How does a binder grip a surface that mixes exposed strand backbone, small nonpolar patches and charges of both signs? That is the problem posed by this site on a phage head closure protein from Betaproteobacteria. The binder is a nanobody, numbered sequentially, as is the target. All structures and binding effects here are computed predictions, not experimental findings.

Target sequence, possibly a single domain: MLAAGRLNQRVTLQAKTVTRGAGGEEVPAWADVAPTWAEVEPLRGREFFAAQGAQYACDVKVRMRYRADIAVGKPLILHAGEWRELRIVWRGQPHDVTSVIEVRGGREAIELLCVAGVRDGR

Starting nanobody: QVQLVESGGGLVQTGGSLRLSCAASGRTSDVRLYGWFRQAPGKEREFVSSILRHSGRTFYANSVKGRFTISRDNAKNTVYLQMNSLKAEDTAVYYCAAVRFVVGPINLPSSYDYWGQGTQVTVSS

The starting design, our first running best, lays its CDR3 loop against target residues 53–56 and around target Lys74 and Thr98, while CDR1 and CDR2 supply salt bridges. Edits always refer to the binder.

## Variant 1

Q: What do V102A, G104S and P105D do in CDR3?

A: They are expected to reduce affinity, and no reliable pose emerges. Val102 rested against target Thr98, and Pro105 against target Ala54 and Tyr56. Shrinking one and charging the other may sacrifice nonpolar contact.

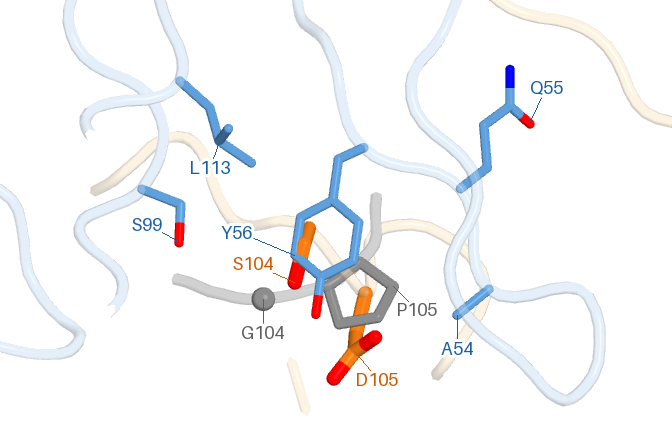
P105D and G104S overlaid on the earlier pose near target Ala54 and Tyr56, with old side chains gray, new ones orange and target residues blue. Each close-up shows one of several predicted models, with close polar atoms joined by dashes; some don't hold up in repeat predictions, and the text doesn't count them.

## Variant 2

Q: How do R32I, S55N and I106K fare?

A: The modelled interaction gets weaker, with uncertain placement. Isoleucine cannot reproduce CDR1 Arg32's salt bridge to target Glu85, and lysine puts a charge where Ile106 lay against target Gln55.

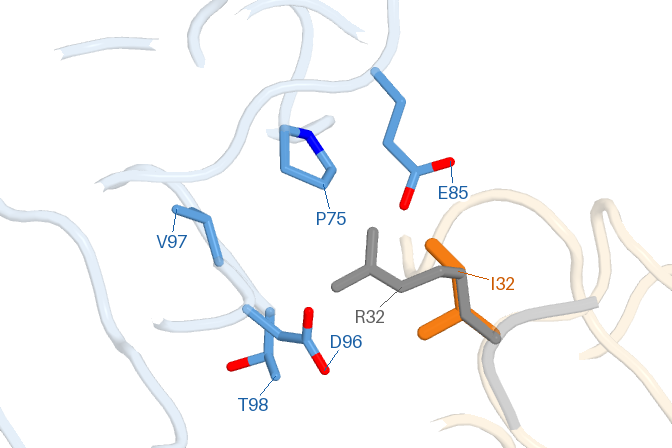
R32I overlaid on the earlier pose near target Glu85 and Val97.

## Variant 3

Q: What follows from S55R, V102I and V103G?

A: The predicted effect is positive, and this becomes the running best. Where CDR2 Ser55 only grazed the target, arginine pairs with target Asp59 and hydrogen-bonds to target Ala116's backbone. Ile102 keeps the contact with target Thr98, while Gly103 gives up valine's contact with target Lys74.

The pose shifts: Arg32 loses its hydrogen bond to target Val97, and Gly104 gains a backbone bond with target Thr98. Glycine at 103 may let the loop approach that strand.

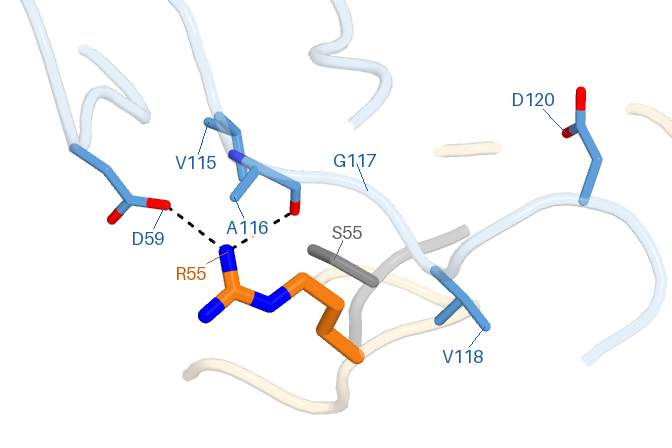
S55R near target Asp59 and Ala116.

## Variant 4

Q: What about R57S with G103I?

A: The pair is predicted to destabilize the complex greatly, leaving no dependable pose. Serine forfeits CDR2 Arg57's salt bridge to target Asp59 and probably its bond to target Cys58's backbone. Isoleucine may also crowd CDR3.

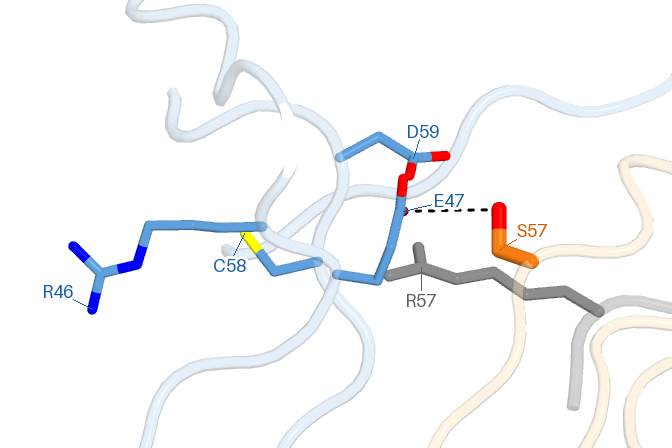
R57S near target Cys58 and Asp59.

## Variant 5

Q: Where do L52D, F59I and G103N lead?

A: Expected affinity falls sharply, and the geometry is unresolved. Leu52 brushed nonpolar target Val115, an unpromising neighbor for aspartate. Phe59 covered target Glu47 and Ala57, which smaller isoleucine may not manage.

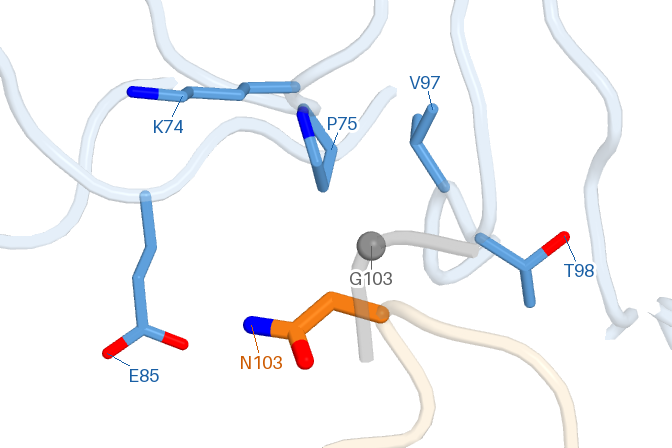
G103N near target Lys74, Pro75 and Thr98.

## Variant 6

Q: How does the binder take R32K, G104E and I106D?

A: The predicted effect is strongly negative, without a trustworthy pose. Arg32 only skimmed target Asp96, but Gly104 and Ile106 made backbone bonds with target Thr98 and Gln55. Two new acids could disturb that pairing.

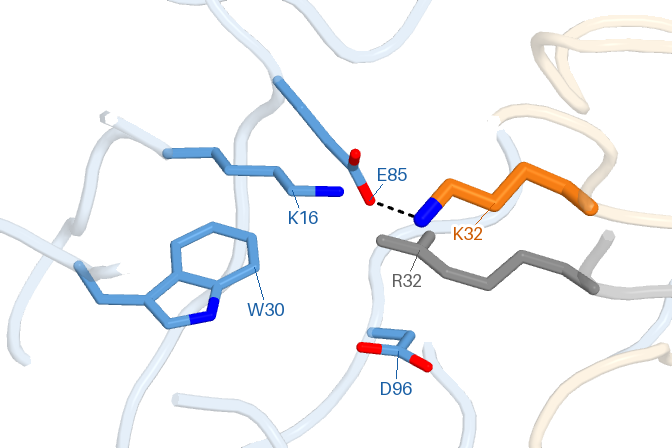
R32K near target Glu85 and Asp96.

## Variant 7

Q: What happens with F59L, I106T and N107L?

A: The modelled interaction gets much weaker, and its arrangement is unclear. Asn107 hydrogen-bonded to the backbone of target Gly53 and Gln55, which leucine's side chain cannot do. The other edits trim nonpolar surface.

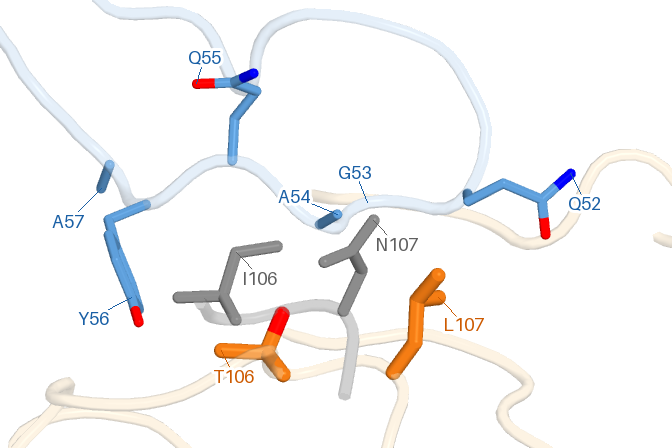
N107L and I106T near target Gly53 and Gln55.

## Variant 8

Q: What do I102L and G104E bring?

A: They are expected to reduce affinity. Residue 102 moves from target Thr98 to Asp96. Glu104 gains a salt bridge to target Lys74 but loses glycine's backbone bond with target Thr98. Binder Phe59 and Ile106 also reach target Phe48, yet these gains apparently cannot replace the strand contacts.

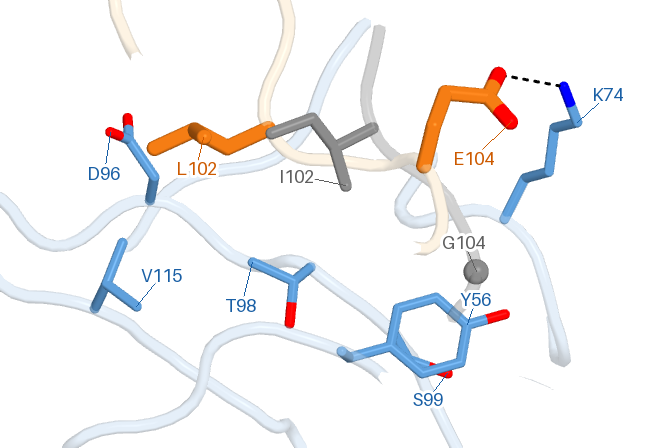
I102L and G104E near target Lys74, Asp96 and Thr98.

## Variant 9

Q: How do I102P, G104Y and N107D perform?

A: They are predicted to destabilize the complex severely, and no pose is convincing. Proline and tyrosine may distort the stretch facing target Thr98. Aspartate lacks the side-chain hydrogen-bond donor that Asn107 offered the target backbone.

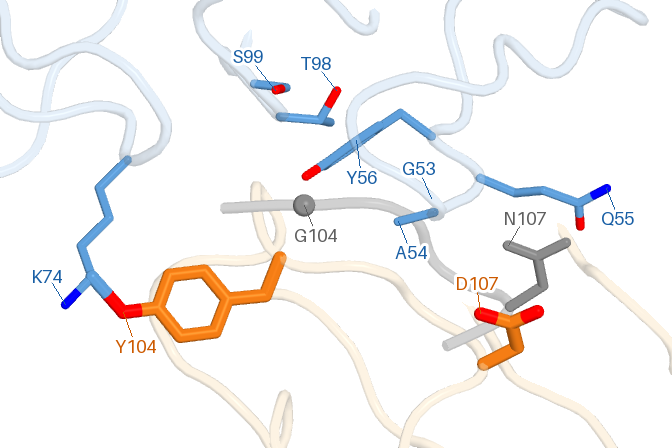
G104Y and N107D near target Gly53, Gln55 and Thr98.

## Variant 10

Q: What comes of F59W and F101L?

A: The modelled interaction gets much stronger, giving a new running best. Trp59 keeps phenylalanine's contact with target Ala57 but leaves target Glu47, which now pairs with framework Lys65. Leu101 loses target Leu76, retains target Lys74, Pro75 and Glu85, and adds a backbone hydrogen bond to that lysine. The smaller residue may seat CDR3 better, though neither edit is tested alone.

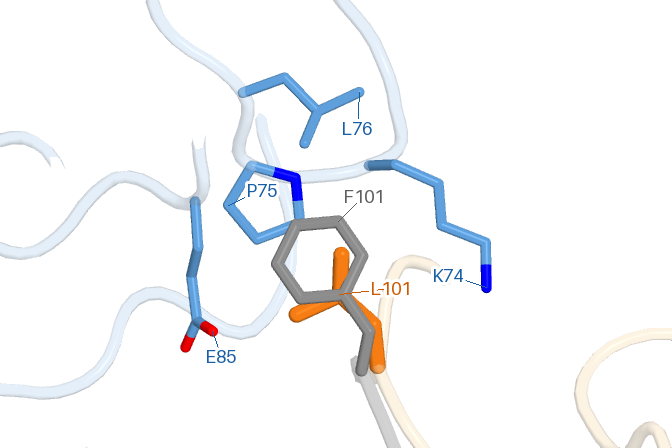
F101L near target Lys74, Pro75, Leu76 and Glu85.

## Variant 11

Q: What is the effect of R32K, L33M and N107G?

A: The predicted effect is negative. Arg32 paired with target Glu85 but sat near positive target Lys16, whereas Lys32 bridges target Glu85 and Asp96. Residue 33 makes no lasting target contact either way. Gly107 loses asparagine's hydrogen bonds to target Gly53 and Gln55, the likeliest cost.

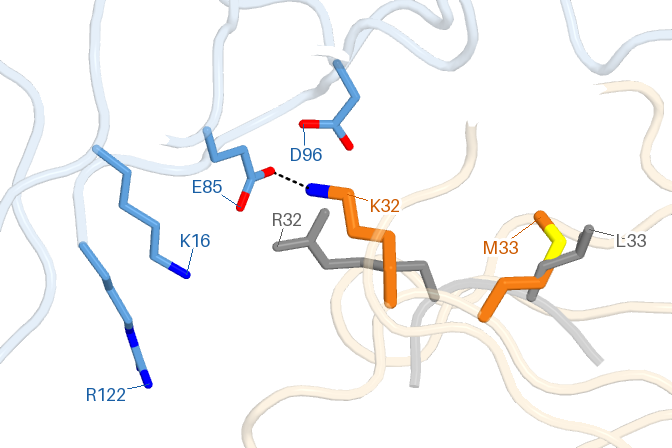
R32K and L33M near target Lys16, Glu85 and Asp96.

## Variant 12

Q: What if we make R32A and L101G?

A: Expected affinity drops steeply, with no settled pose. Both side chains contacted target Glu85, and Leu101 also covered target Lys74 and Pro75. Truncating them probably leaves this patch unsupported.

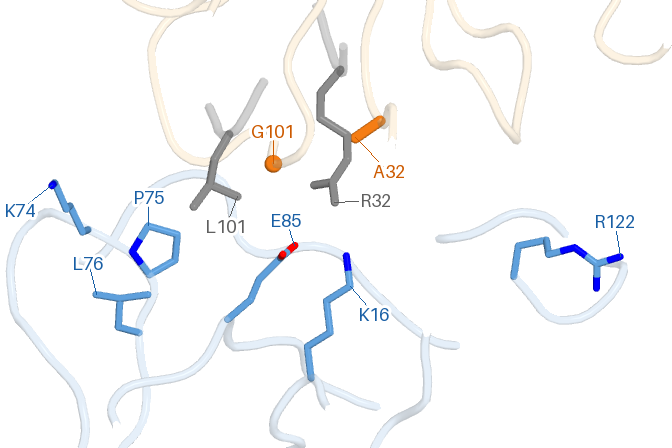
L101G and R32A near target Lys74, Pro75 and Glu85.

## Variant 13

Q: How do H54S, R55S and G103L work out?

A: The modelled interaction gets far weaker. Ser54 hydrogen-bonds to target Asp96, where histidine only grazed target Val118. Ser55 loses arginine's hold on target Ala116. Leu103 gives up glycine's backbone bond with target Thr98 and merely brushes target Gly73, suggesting a displaced loop.

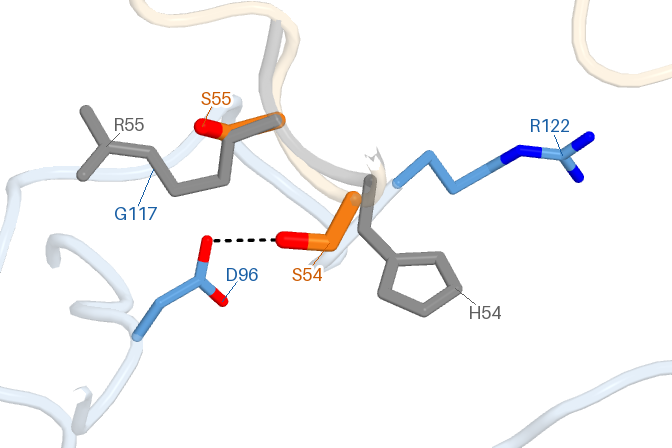
R55S and H54S near target Asp96 and Gly117, with the old binder overlaid on the new pose.

## Variant 14

Q: What results from G103S, G104T and N107A?

A: The predicted effect is heavily negative, and placement is doubtful. Even modest side chains may restrict the glycine pair beside target Thr98, while alanine removes Asn107's hydrogen-bonding amide.

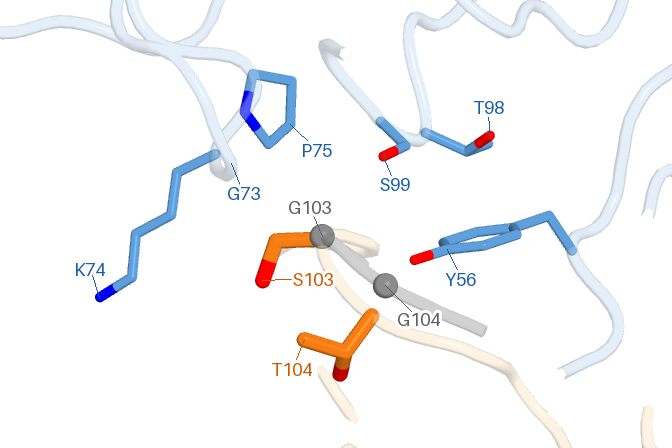
G103S and G104T near target Thr98 and Ser99.

## Variant 15

Q: Where do R57Y, G104S and P105L take the design?

A: They are expected to reduce affinity substantially, and no clear pose results. Tyrosine lacks Arg57's charge for target Asp59. Replacing Gly104 and Pro105 may reshape the loop against target Ala54 and Tyr56.

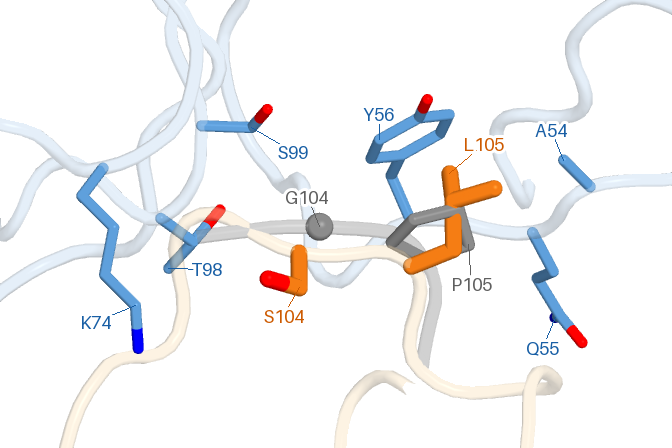
P105L and G104S overlaid on the earlier pose near target Ala54 and Tyr56.

## Variant 16

Q: What do L101Y and G103N change?

A: They are predicted to destabilize the complex markedly. Tyr101 reaches target Leu76 and hydrogen-bonds to target Pro75, but loses leucine's bond to target Lys74. Asn103 leans on target Pro75 instead of pairing with target Thr98. The original backbone bonds seem to matter more than their replacements.

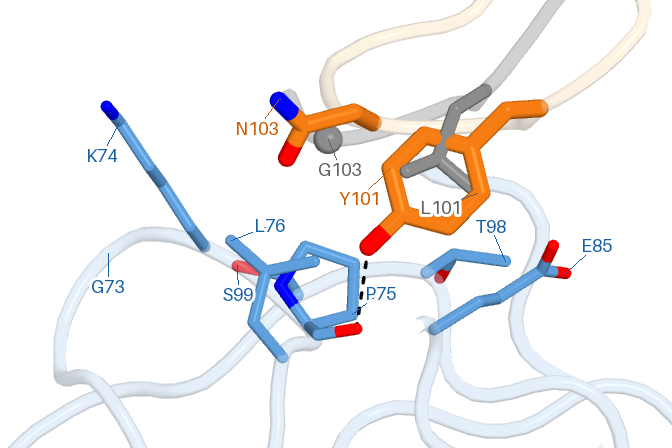
L101Y and G103N near target Lys74, Pro75 and Thr98.

## Variant 17

Q: How do R32K, H54E and R55S fare together?

A: They are expected to enhance affinity, and this becomes the running best. Lys32 bridges target Glu85 and Asp96 without arginine's close approach to target Lys16, and CDR3 Asp113 gains a salt bridge to target Lys74. These gains may outweigh Glu54's like-charge proximity to target Asp96 and Ser55's loss of target Ala116. Since R55S is tolerated here, G103L becomes a likelier cause of variant 13's decline.

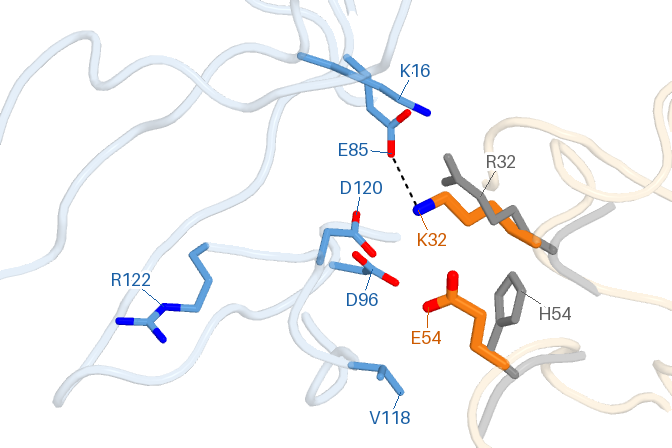
R32K and H54E near target Lys16, Glu85 and Asp96.

## Variant 18

Q: What follows from R57Q, G103T and P105G?

A: The modelled interaction gets much weaker, with no credible pose. Glutamine cannot keep Arg57's salt bridge to target Asp59. Threonine may upset Gly103's pairing with target Thr98, and glycine removes the proline ring from target Ala54 and Tyr56.

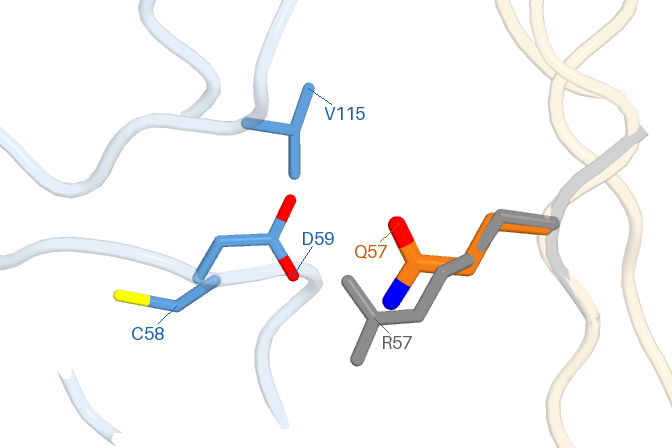
R57Q overlaid on the earlier pose near target Asp59.

## What this target wants

The overall best is variant 17, with a confidently modelled interface and far stronger predicted binding than the start. It carries R32K, H54E, F59W, F101L, V102I and V103G, with position 55 back to serine.

Final nanobody: QVQLVESGGGLVQTGGSLRLSCAASGRTSDVKLYGWFRQAPGKEREFVSSILRESGRTWYANSVKGRFTISRDNAKNTVYLQMNSLKAEDTAVYYCAAVRLIGGPINLPSSYDYWGQGTQVTVSS

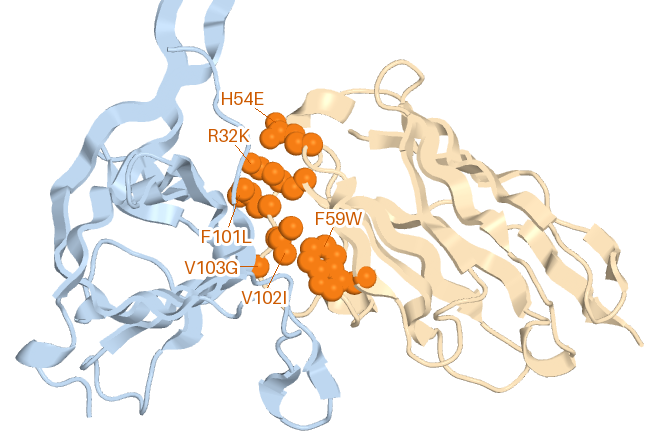
The final complex, target pale blue and binder pale orange, with side chains that differ from the start as orange spheres.

The predictions favor a CDR3 that meets the target backbone directly. Gly103 and Gly104 bond with target Thr98, Ile106 with target Gln55, and Asn107's amide with target Gly53 and Gln55. Nonpolar side chains complete the fit: Leu101 beside target Lys74 and Glu85, Ile102 on target Thr98, and Pro105 on target Ala54 and Tyr56. In CDR2, they favor Leu52 against target Val115 and a large aromatic at 59 over target Ala57.

Around this core, they favor complementary charges: binder Lys32 with target Glu85 and Asp96, Arg57 with target Asp59, Lys65 with target Glu47, and Asp113 with target Lys74.

The predictions argue against side chains at 103 or 104, removing the charge at 32 or 57, and replacing Pro105, Ile106 or Asn107. Every variant combines edits, so these preferences are inferences, but trading a CDR3 backbone bond for a new side-chain contact repeatedly accompanies weaker predicted binding.